# An antibody Fv against an Rrf2 family regulator

The target, an Rrf2 family transcriptional regulator from Carboxylicivirga: MFPKKVHYGLRFLLTLSGVAEGSHLGVAEIAERENISVKFLEAIAVALRKNGLVDVRRGAGGGYSLSKSLKEITLFDVVLVLDEKIDKEIGTEGSNTERAVGRFLLSVRNDYGRLLRRTNLEKLRNYYADENERIMYYI

The starting Fv: VH: QVQLVQSGAEVKKPGASVKVSCKAFGYTFTDDVMHWVRQAPGQGLEWVGWIIIEIDNTNYAQKFQGRVTMTRDTSISTAYMELSRLRSDDTAVYYCARDLFVDGLYYGMAYWGQGTMVTVSS VL: DIQMTQSPSSVSASVGDRVTIACRASQSVNDFLNWYQQRPGKAPQLLIYAASSLHSGVPSRFSGSGSGTDFTLTINSLQPEDFATYYCQQDKRAPVTFGGGTKLEIK

Backbone model:
Amino acid sequence: MFPKKVHYGLRFLLTLSGVAEGSHLGVAEIAERENISVKFLEAIAVALRKNGLVDVRRGAGGGYSLSKSLKEITLFDVVLVLDEKIDKEIGTEGSNTERAVGRFLLSVRNDYGRLLRRTNLEKLRNYYADENERIMYYI
Amino acid sequence: QVQLVQSGAEVKKPGASVKVSCKAFGYTFTDDVMHWVRQAPGQGLEWVGWIIIEIDNTNYAQKFQGRVTMTRDTSISTAYMELSRLRSDDTAVYYCARDLFVDGLYYGMAYWGQGTMVTVSS
Amino acid sequence: DIQMTQSPSSVSASVGDRVTIACRASQSVNDFLNWYQQRPGKAPQLLIYAASSLHSGVPSRFSGSGSGTDFTLTINSLQPEDFATYYCQQDKRAPVTFGGGTKLEIK
Repeated sequence: MFPKKVHYGLRFLLTLSGVAEGSHLGVAEIAERENISVKFLEAIAVALRKNGLVDVRRGAGGGYSLSKSLKEITLFDVVLVLDEKIDKEIGTEGSNTERAVGRFLLSVRNDYGRLLRRTNLEKLRNYYADENERIMYYI
Repeated sequence: QVQLVQSGAEVKKPGASVKVSCKAFGYTFTDDVMHWVRQAPGQGLEWVGWIIIEIDNTNYAQKFQGRVTMTRDTSISTAYMELSRLRSDDTAVYYCARDLFVDGLYYGMAYWGQGTMVTVSS
Repeated sequence: DIQMTQSPSSVSASVGDRVTIACRASQSVNDFLNWYQQRPGKAPQLLIYAASSLHSGVPSRFSGSGSGTDFTLTINSLQPEDFATYYCQQDKRAPVTFGGGTKLEIK
């Protein structure tokens, strides 16, 4: 359902949300922490930056930071950037059968899009907080 | 030495498709973003889209959405742009251009192919 | 979309002259602004990235300045090989957009 680049993009954004305000993280540091290929994560970061989800700072102490809070970023925002097939056209021409299938699939895709738009990434942070509480409980 | 070598000139009729190739030499093909930029005779530069090679991520200018497909074959270090349903105003030179990035640093489209003339005539 | 406006559309100048080309963005692009040179019949070549940084091998007579929405390319002491068309380009946000170009002609 979600491609690897969406999964890694969400991990990238979550990691950035955990640093102090005004701080930045380099891709190599995040890639090492998350055990993700540096090159693959750099490419994801480029896509996220060019689409306004993260900012980059040049020079010493540079790296990436969120451009806005996780509460302001929807899952749709991330999927649209990293899984461009979500916006791909569905054919609705041809026979009555082909038109019916096309309209049916469009209806399902639109429902999925609405779900993604009302899901913000603060929910992801809450899952992360819950996992940290579980670890503390079992130590 | 970084070099981008494009396929040869094409003459097409309206309604046809064209697929232009761009072969990369002298660098790791998967490191960067490949842009496609066109230029109609006597006109300025127009961005068609990009492909982020490592993750196979594409972005197309709105006017080409639905008619353009950008792909790559990493085994032969080659990027492709296919433009369908050609019309006379698609007549242009089509360039591939390598966009450099390293750990969030941006350096612009530093390397360009030689261009591929696509002529669409009835 | 971010619109890029160049001025002038053409300039006539002599070898040795100083030329200034302006580029204006419809909204802030910070320093994500590049300049390209295109000689007739050739592919564009990068001159300046990040508003003011010279690309490797570019002569020091080229300089760029500005940030936000207003940018300038300056060519000091024109040489014969500088007669070309110049484009600005923003990469702050997709879609990538170019200015309309400035043609620099002899005399």

The site centred on a helical stretch from K39 to N51, with hydrophobic F40, A43, I44, V46 and A47 followed by basic R49 and K50. On one side lay K5, V81 and E84, and on the other D55, V56, R58 and Y64. Target residues carry no prefix here, while H: and L: mark the antibody's heavy and light chains, each numbered sequentially rather than by an antibody scheme. All structures and outcomes were computed, not measured.

## CDR-H1 and CDR-H2 along the helix

The first candidate was H:E54->M/H:T58->H. The glutamate had rested against K39, F40 and A43, and the threonine had made a backbone hydrogen bond to E84. The predicted interaction gained a great deal of strength over the start, and this became the working design.

The methionine met the same three residues, probably suiting their largely nonpolar surface better than a carboxylate. The histidine kept the backbone bond, added another hydrogen bond to E84 and packed against it. Further away, H:L105 settled onto V56 and Y64, and H:D103 no longer sat near the like-charged E42. Either change, or both, could have been responsible.

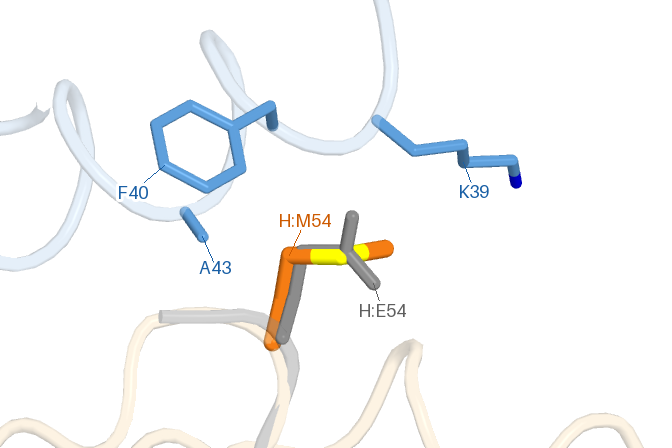
H:E54->M beside K39, F40 and A43, with the old side chain gray, the new one orange and the target's residues blue. The close-ups each come from a single predicted structure, whose polar contacts are dashed; the discussion ignores those that don't recur across predictions.

Next came H:D31->S/H:N59->Y. The aspartate had formed a salt bridge with K39, and the asparagine a hydrogen bond with N51. The pair made the Fv a tighter binder in the prediction, and both were carried forward.

The serine only grazed K39, while the tyrosine lay against N51 and H:Y106 gained a backbone hydrogen bond to R58. Exposed salt bridges often contribute little, so the added aromatic packing may have outweighed the loss.

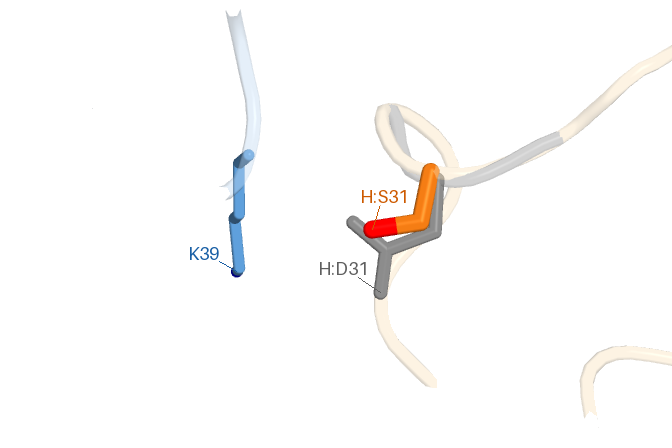
H:D31->S beside the target's K39.

## The heavy-chain loops from F40 to R58

H:L105->I/L:R93->S altered a CDR-H3 leucine that touched V56, R58 and Y64, and a CDR-L3 arginine that leaned on G52. In short, predicted binding was about the same, and the working design stood.

The isoleucine found no steady contact, and the serine merely brushed K50, N51 and G52. New packing elsewhere, including H:F101 on V46 and H:Y106 on R49, may have compensated, or the lost contacts may have been worth little.

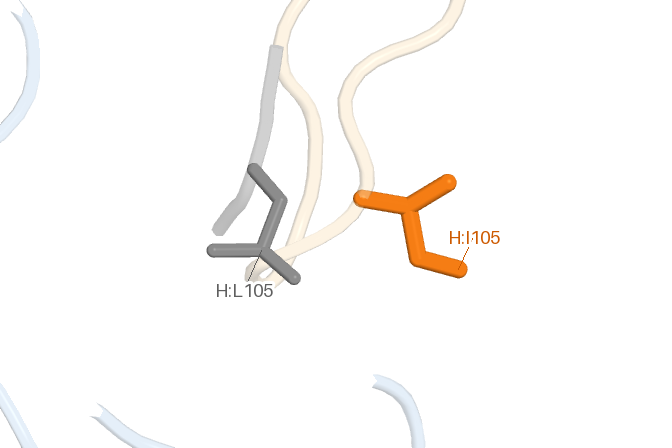
H:L105->I, with the old binder laid onto the new pose and no target residue close enough to draw.

H:F101->K/H:Y107->N replaced two CDR-H3 aromatics, which had lain against E42 and R58 respectively. The computed verdict was an equivalent binder, and neither change was kept.

The lysine formed a salt bridge with E42 and the asparagine hydrogen-bonded to R58, while H:Y106 lost its backbone bond to that arginine. Polar contacts must pay for the water they displace, which could explain an even trade with ring packing.

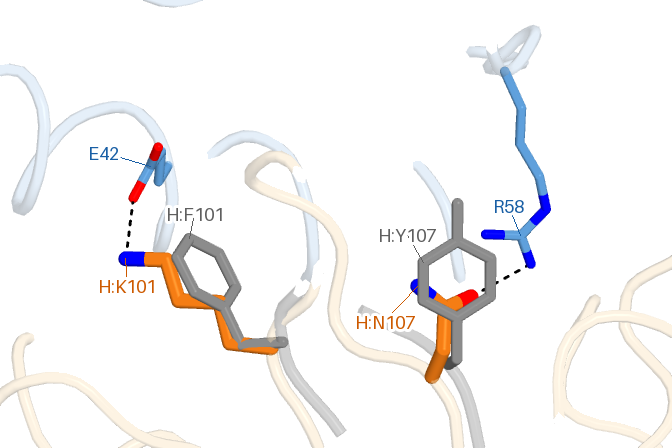
H:F101->K and H:Y107->N with the target's E42 and R58.

The next candidate carried H:I55->Y/H:Y106->W. The CDR-H2 isoleucine had nestled against F40, A43 and I44, with a backbone hydrogen bond to K5. The tyrosine had touched V46 and made the backbone bond to R58. Under these changes, predicted affinity moved sharply downward, and the candidate was set aside.

The complex could not be modelled with confidence, so there were no new contacts to interpret. Both side chains grew, and crowding at the F40 patch was one plausible cause.

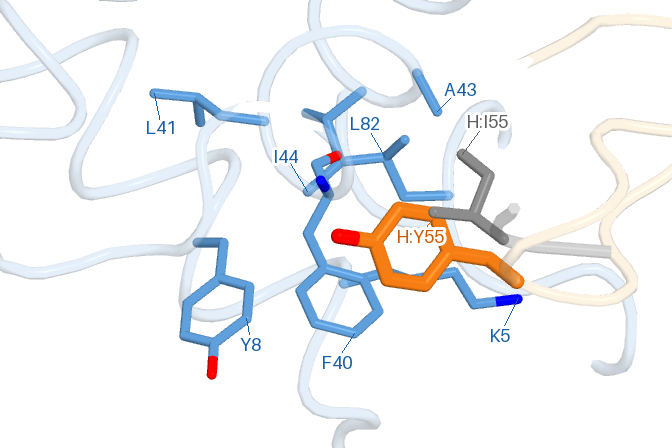
H:I55->Y among the target's K5, Y8, F40, L41, A43, I44 and L82.

H:Y107->E was tried alone, replacing the ring that lay against R58. Binding-wise, the variant was predicted to be improved, and it became the working design.

The glutamate formed a salt bridge with R58. L:D91 also gained one with K50, although H:Y106 lost its backbone bond and some packing on V46 and Y64 slipped. An acid is a natural partner for arginine, but the gain could also have come from removing the ring or from the surrounding adjustments.

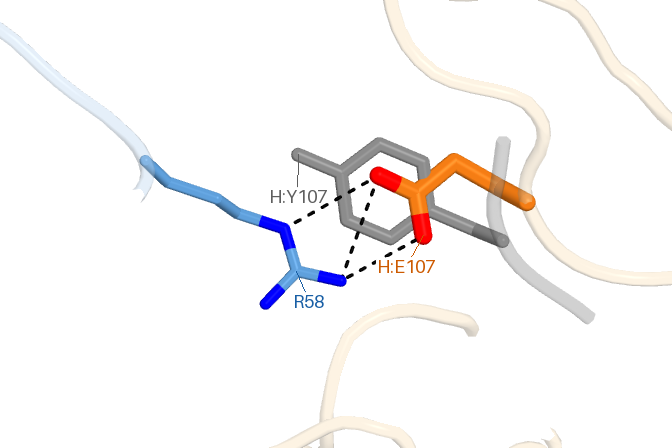
H:Y107->E beside the target's R58.

## Around R49, N51 and R58

H:L105->D/L:F32->N changed a CDR-H3 leucine and a CDR-L1 phenylalanine that both covered V56 and R58. The modelled interaction lost a great deal of strength against the working design, which was retained.

The aspartate hydrogen-bonded to the backbone of G59, and the asparagine to R49 and R58. However, neither covered V56, and the salt bridges from H:E107 to R58 and from L:R93 to D55 disappeared. The new hydrogen bonds were probably poor compensation for removing two hydrophobic side chains from one patch.

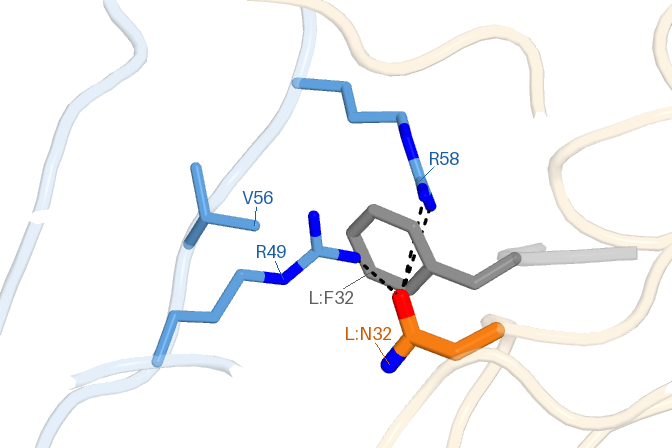
L:F32->N with the target's R49, V56 and R58.

H:L100->I/H:E107->L changed a leucine with no lasting target contact and the glutamate paired with R58. This likely made the binder neither tighter nor looser, so the glutamate stayed, as did H:L100.

H:I100 also stayed clear of the target, and H:L107 scarcely reached R58. The bridge from L:D91 to K50 went too, while H:I52 gained packing on V46 and L:A94 on K50. That packing may have offset the losses. In any case, a salt bridge from position H:107 appeared dispensable.

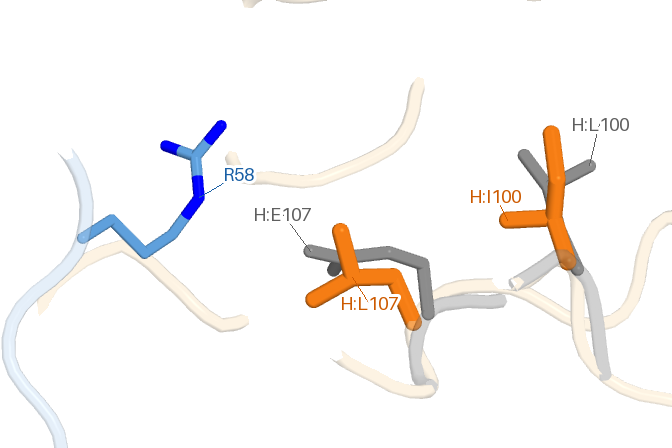
H:E107->L and H:L100->I, shown with the target's R58.

H:Y59->D/H:Y106->W replaced the tyrosines lying on N51 and V46. The short version was likely worse binding, and the pair was dropped.

The aspartate hydrogen-bonded to N51, much as the original asparagine had. The tryptophan stayed on V46 and added a backbone hydrogen bond to R49, while H:M54 lost touch with K39. Losing the ring against N51 would fit the earlier gain with H:Y59, but the tryptophan had now appeared in two poorer candidates and could not be cleared.

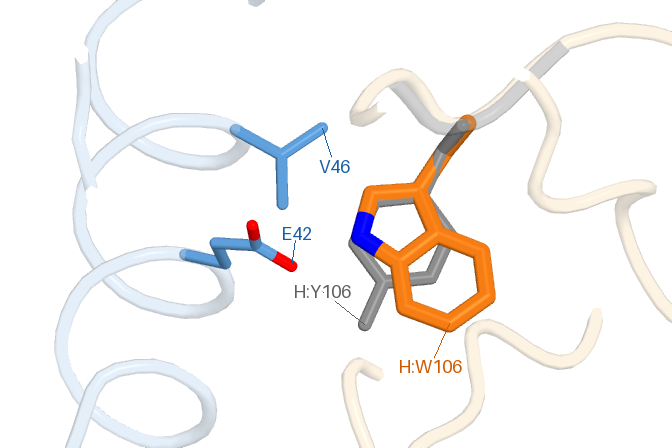
H:Y106->W beside the target's E42 and V46.

## The light chain at the basic edge

L:R93->L/L:V96->E lay entirely in CDR-L3. In the working design, the arginine touched G52, hydrogen-bonded to the backbone of R49 and formed a salt bridge with D55, whereas the valine had no steady partner. The predicted verdict was an improved binder, and both changes joined the working design.

The leucine only skimmed R49 through G52, but the glutamate reached K50, forming a salt bridge as L:D91 gave up its own. H:L105, L:F32 and L:A50 gained packing on Y64, R49 and R58 respectively. A better-placed acid for K50 seemed a reasonable explanation, though neither change was tested alone.

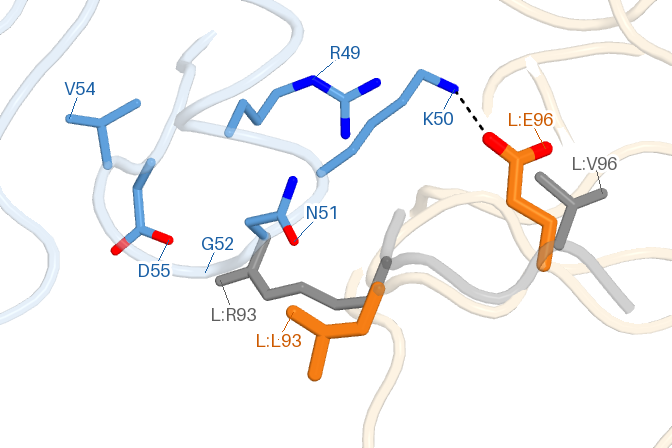
L:R93->L and L:V96->E with the target's R49, K50, N51, G52, V54 and D55.

H:L105->D/L:F32->N then recurred on this new background, where the leucine touched V56, R58 and Y64, and the phenylalanine R49, V56 and R58. Expected affinity moved downward, and the working design was kept.

The asparagine again hydrogen-bonded to both arginines, but the aspartate held no steady contact. As before, cover over V56 and the bridge from H:E107 to R58 were lost, supporting the idea that this patch preferred some hydrophobic contact.

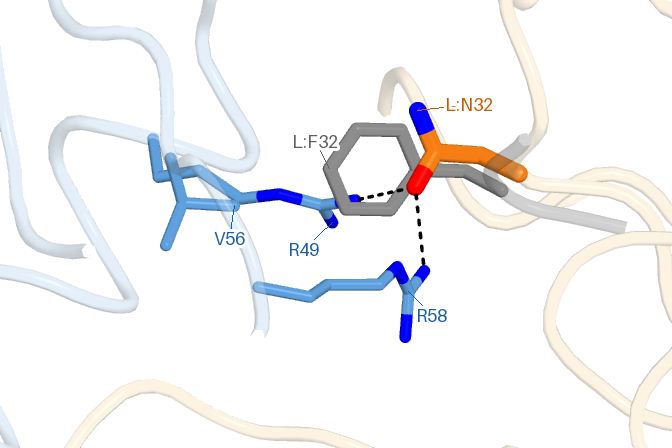
L:F32->N on the new background, with the target's R49, V56 and R58.

L:D31->P/L:A94->L changed an aspartate salt-bridged to R58 and an alanine whose backbone hydrogen-bonded to that of K50. In terms of predicted binding, the variant was impaired, and it was not taken forward.

The leucine preserved the backbone bond and added packing on K50, but the proline hardly met R58. L:F32 also came away from R58, and H:Y59 from N51. The cost may have come from the lost charge pair, from proline constraining CDR-L1, or from the larger leucine disturbing its neighbours.

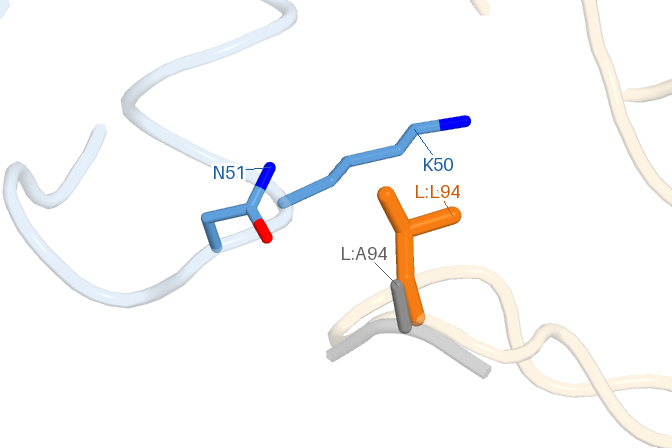
L:A94->L beside the target's K50 and N51.

L:F32->I, on its own, replaced the ring spanning R49, V56 and R58. The modelled interaction kept about the strength of the working design, which retained its phenylalanine.

The isoleucine touched only R49, while L:D91 gained salt bridges with R49 and K50, and H:I52 reached V46. An aromatic ring was apparently not essential here. Positions L:32 and H:105 had thus each accepted isoleucine in separate candidates, although making both polar had been costly.

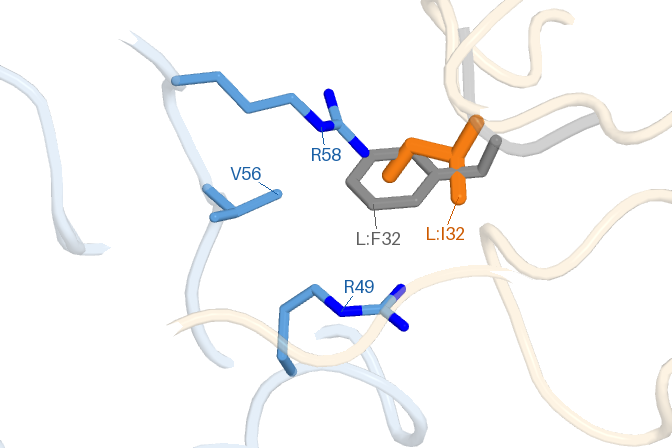
L:F32->I with the target's R49, V56 and R58.

## The two ends of the helix

H:I55->F/L:L93->F changed the isoleucine that sat on F40, A43 and I44 and made a backbone bond to K5, together with the leucine skimming R49 through G52. The pair likely made the Fv a much looser binder, and it was set aside.

No reliable pose emerged, so contacts could not explain the result. Both candidates with an aromatic at H:55 had fared this way, suggesting too little room for a ring, although each carried a second change.

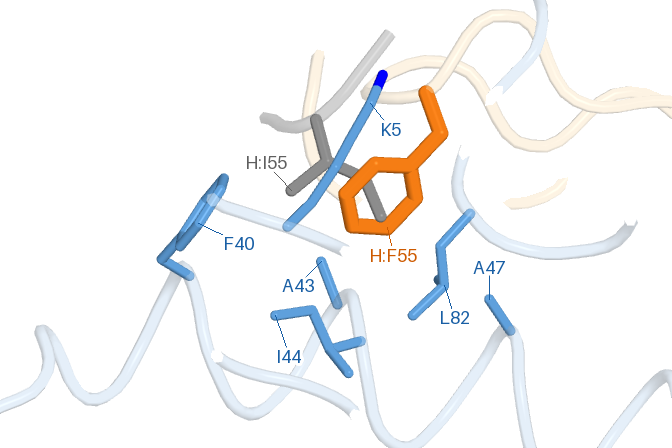
H:I55->F among the target's K5, F40, A43, I44, A47 and L82.

## The whole interface

The best design carried H:D31->S/H:E54->M/H:T58->H/H:N59->Y/H:Y107->E/L:R93->L/L:V96->E. Its interface was modelled with confidence, and it was predicted to bind far better than the start.

Its sequence: VH: QVQLVQSGAEVKKPGASVKVSCKAFGYTFTSDVMHWVRQAPGQGLEWVGWIIIMIDNHYYAQKFQGRVTMTRDTSISTAYMELSRLRSDDTAVYYCARDLFVDGLYEGMAYWGQGTMVTVSS VL: DIQMTQSPSSVSASVGDRVTIACRASQSVNDFLNWYQQRPGKAPQLLIYAASSLHSGVPSRFSGSGSGTDFTLTINSLQPEDFATYYCQQDKLAPETFGGGTKLEIK

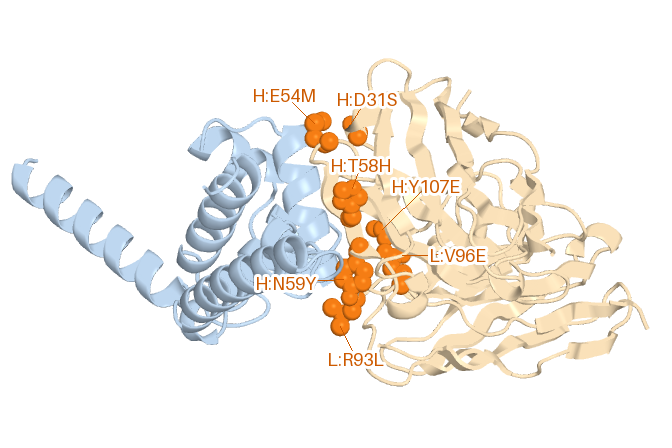
The whole final complex, with the target pale blue, the binder pale orange and the side chains that differ from the start as orange spheres.

The predictions favored nonaromatic hydrophobic side chains on the helical patch of F40, A43, I44 and A47, supplied by H:I52, H:M54 and H:I55. Beside these, the preferred design offered hydrogen bonds to E84 from H:N57 and H:H58, and a ring against N51 from H:Y59.

At the basic edge, they favored acids backed by nonpolar packing. K50 was met by H:D99, L:E96 and H:W50, and R58 by L:D31 and H:E107, though the latter was replaceable. H:L105 and L:F32 covered V56 and the nearby arginines.

The predictions argued against aromatics at H:55 and against making H:105 and L:32 polar together. More tentatively, they disfavored aspartate at H:59 paired with tryptophan at H:106, and proline at L:31 paired with leucine at L:94. A new hydrogen bond or salt bridge was no guarantee of better predicted binding, particularly when it replaced existing packing.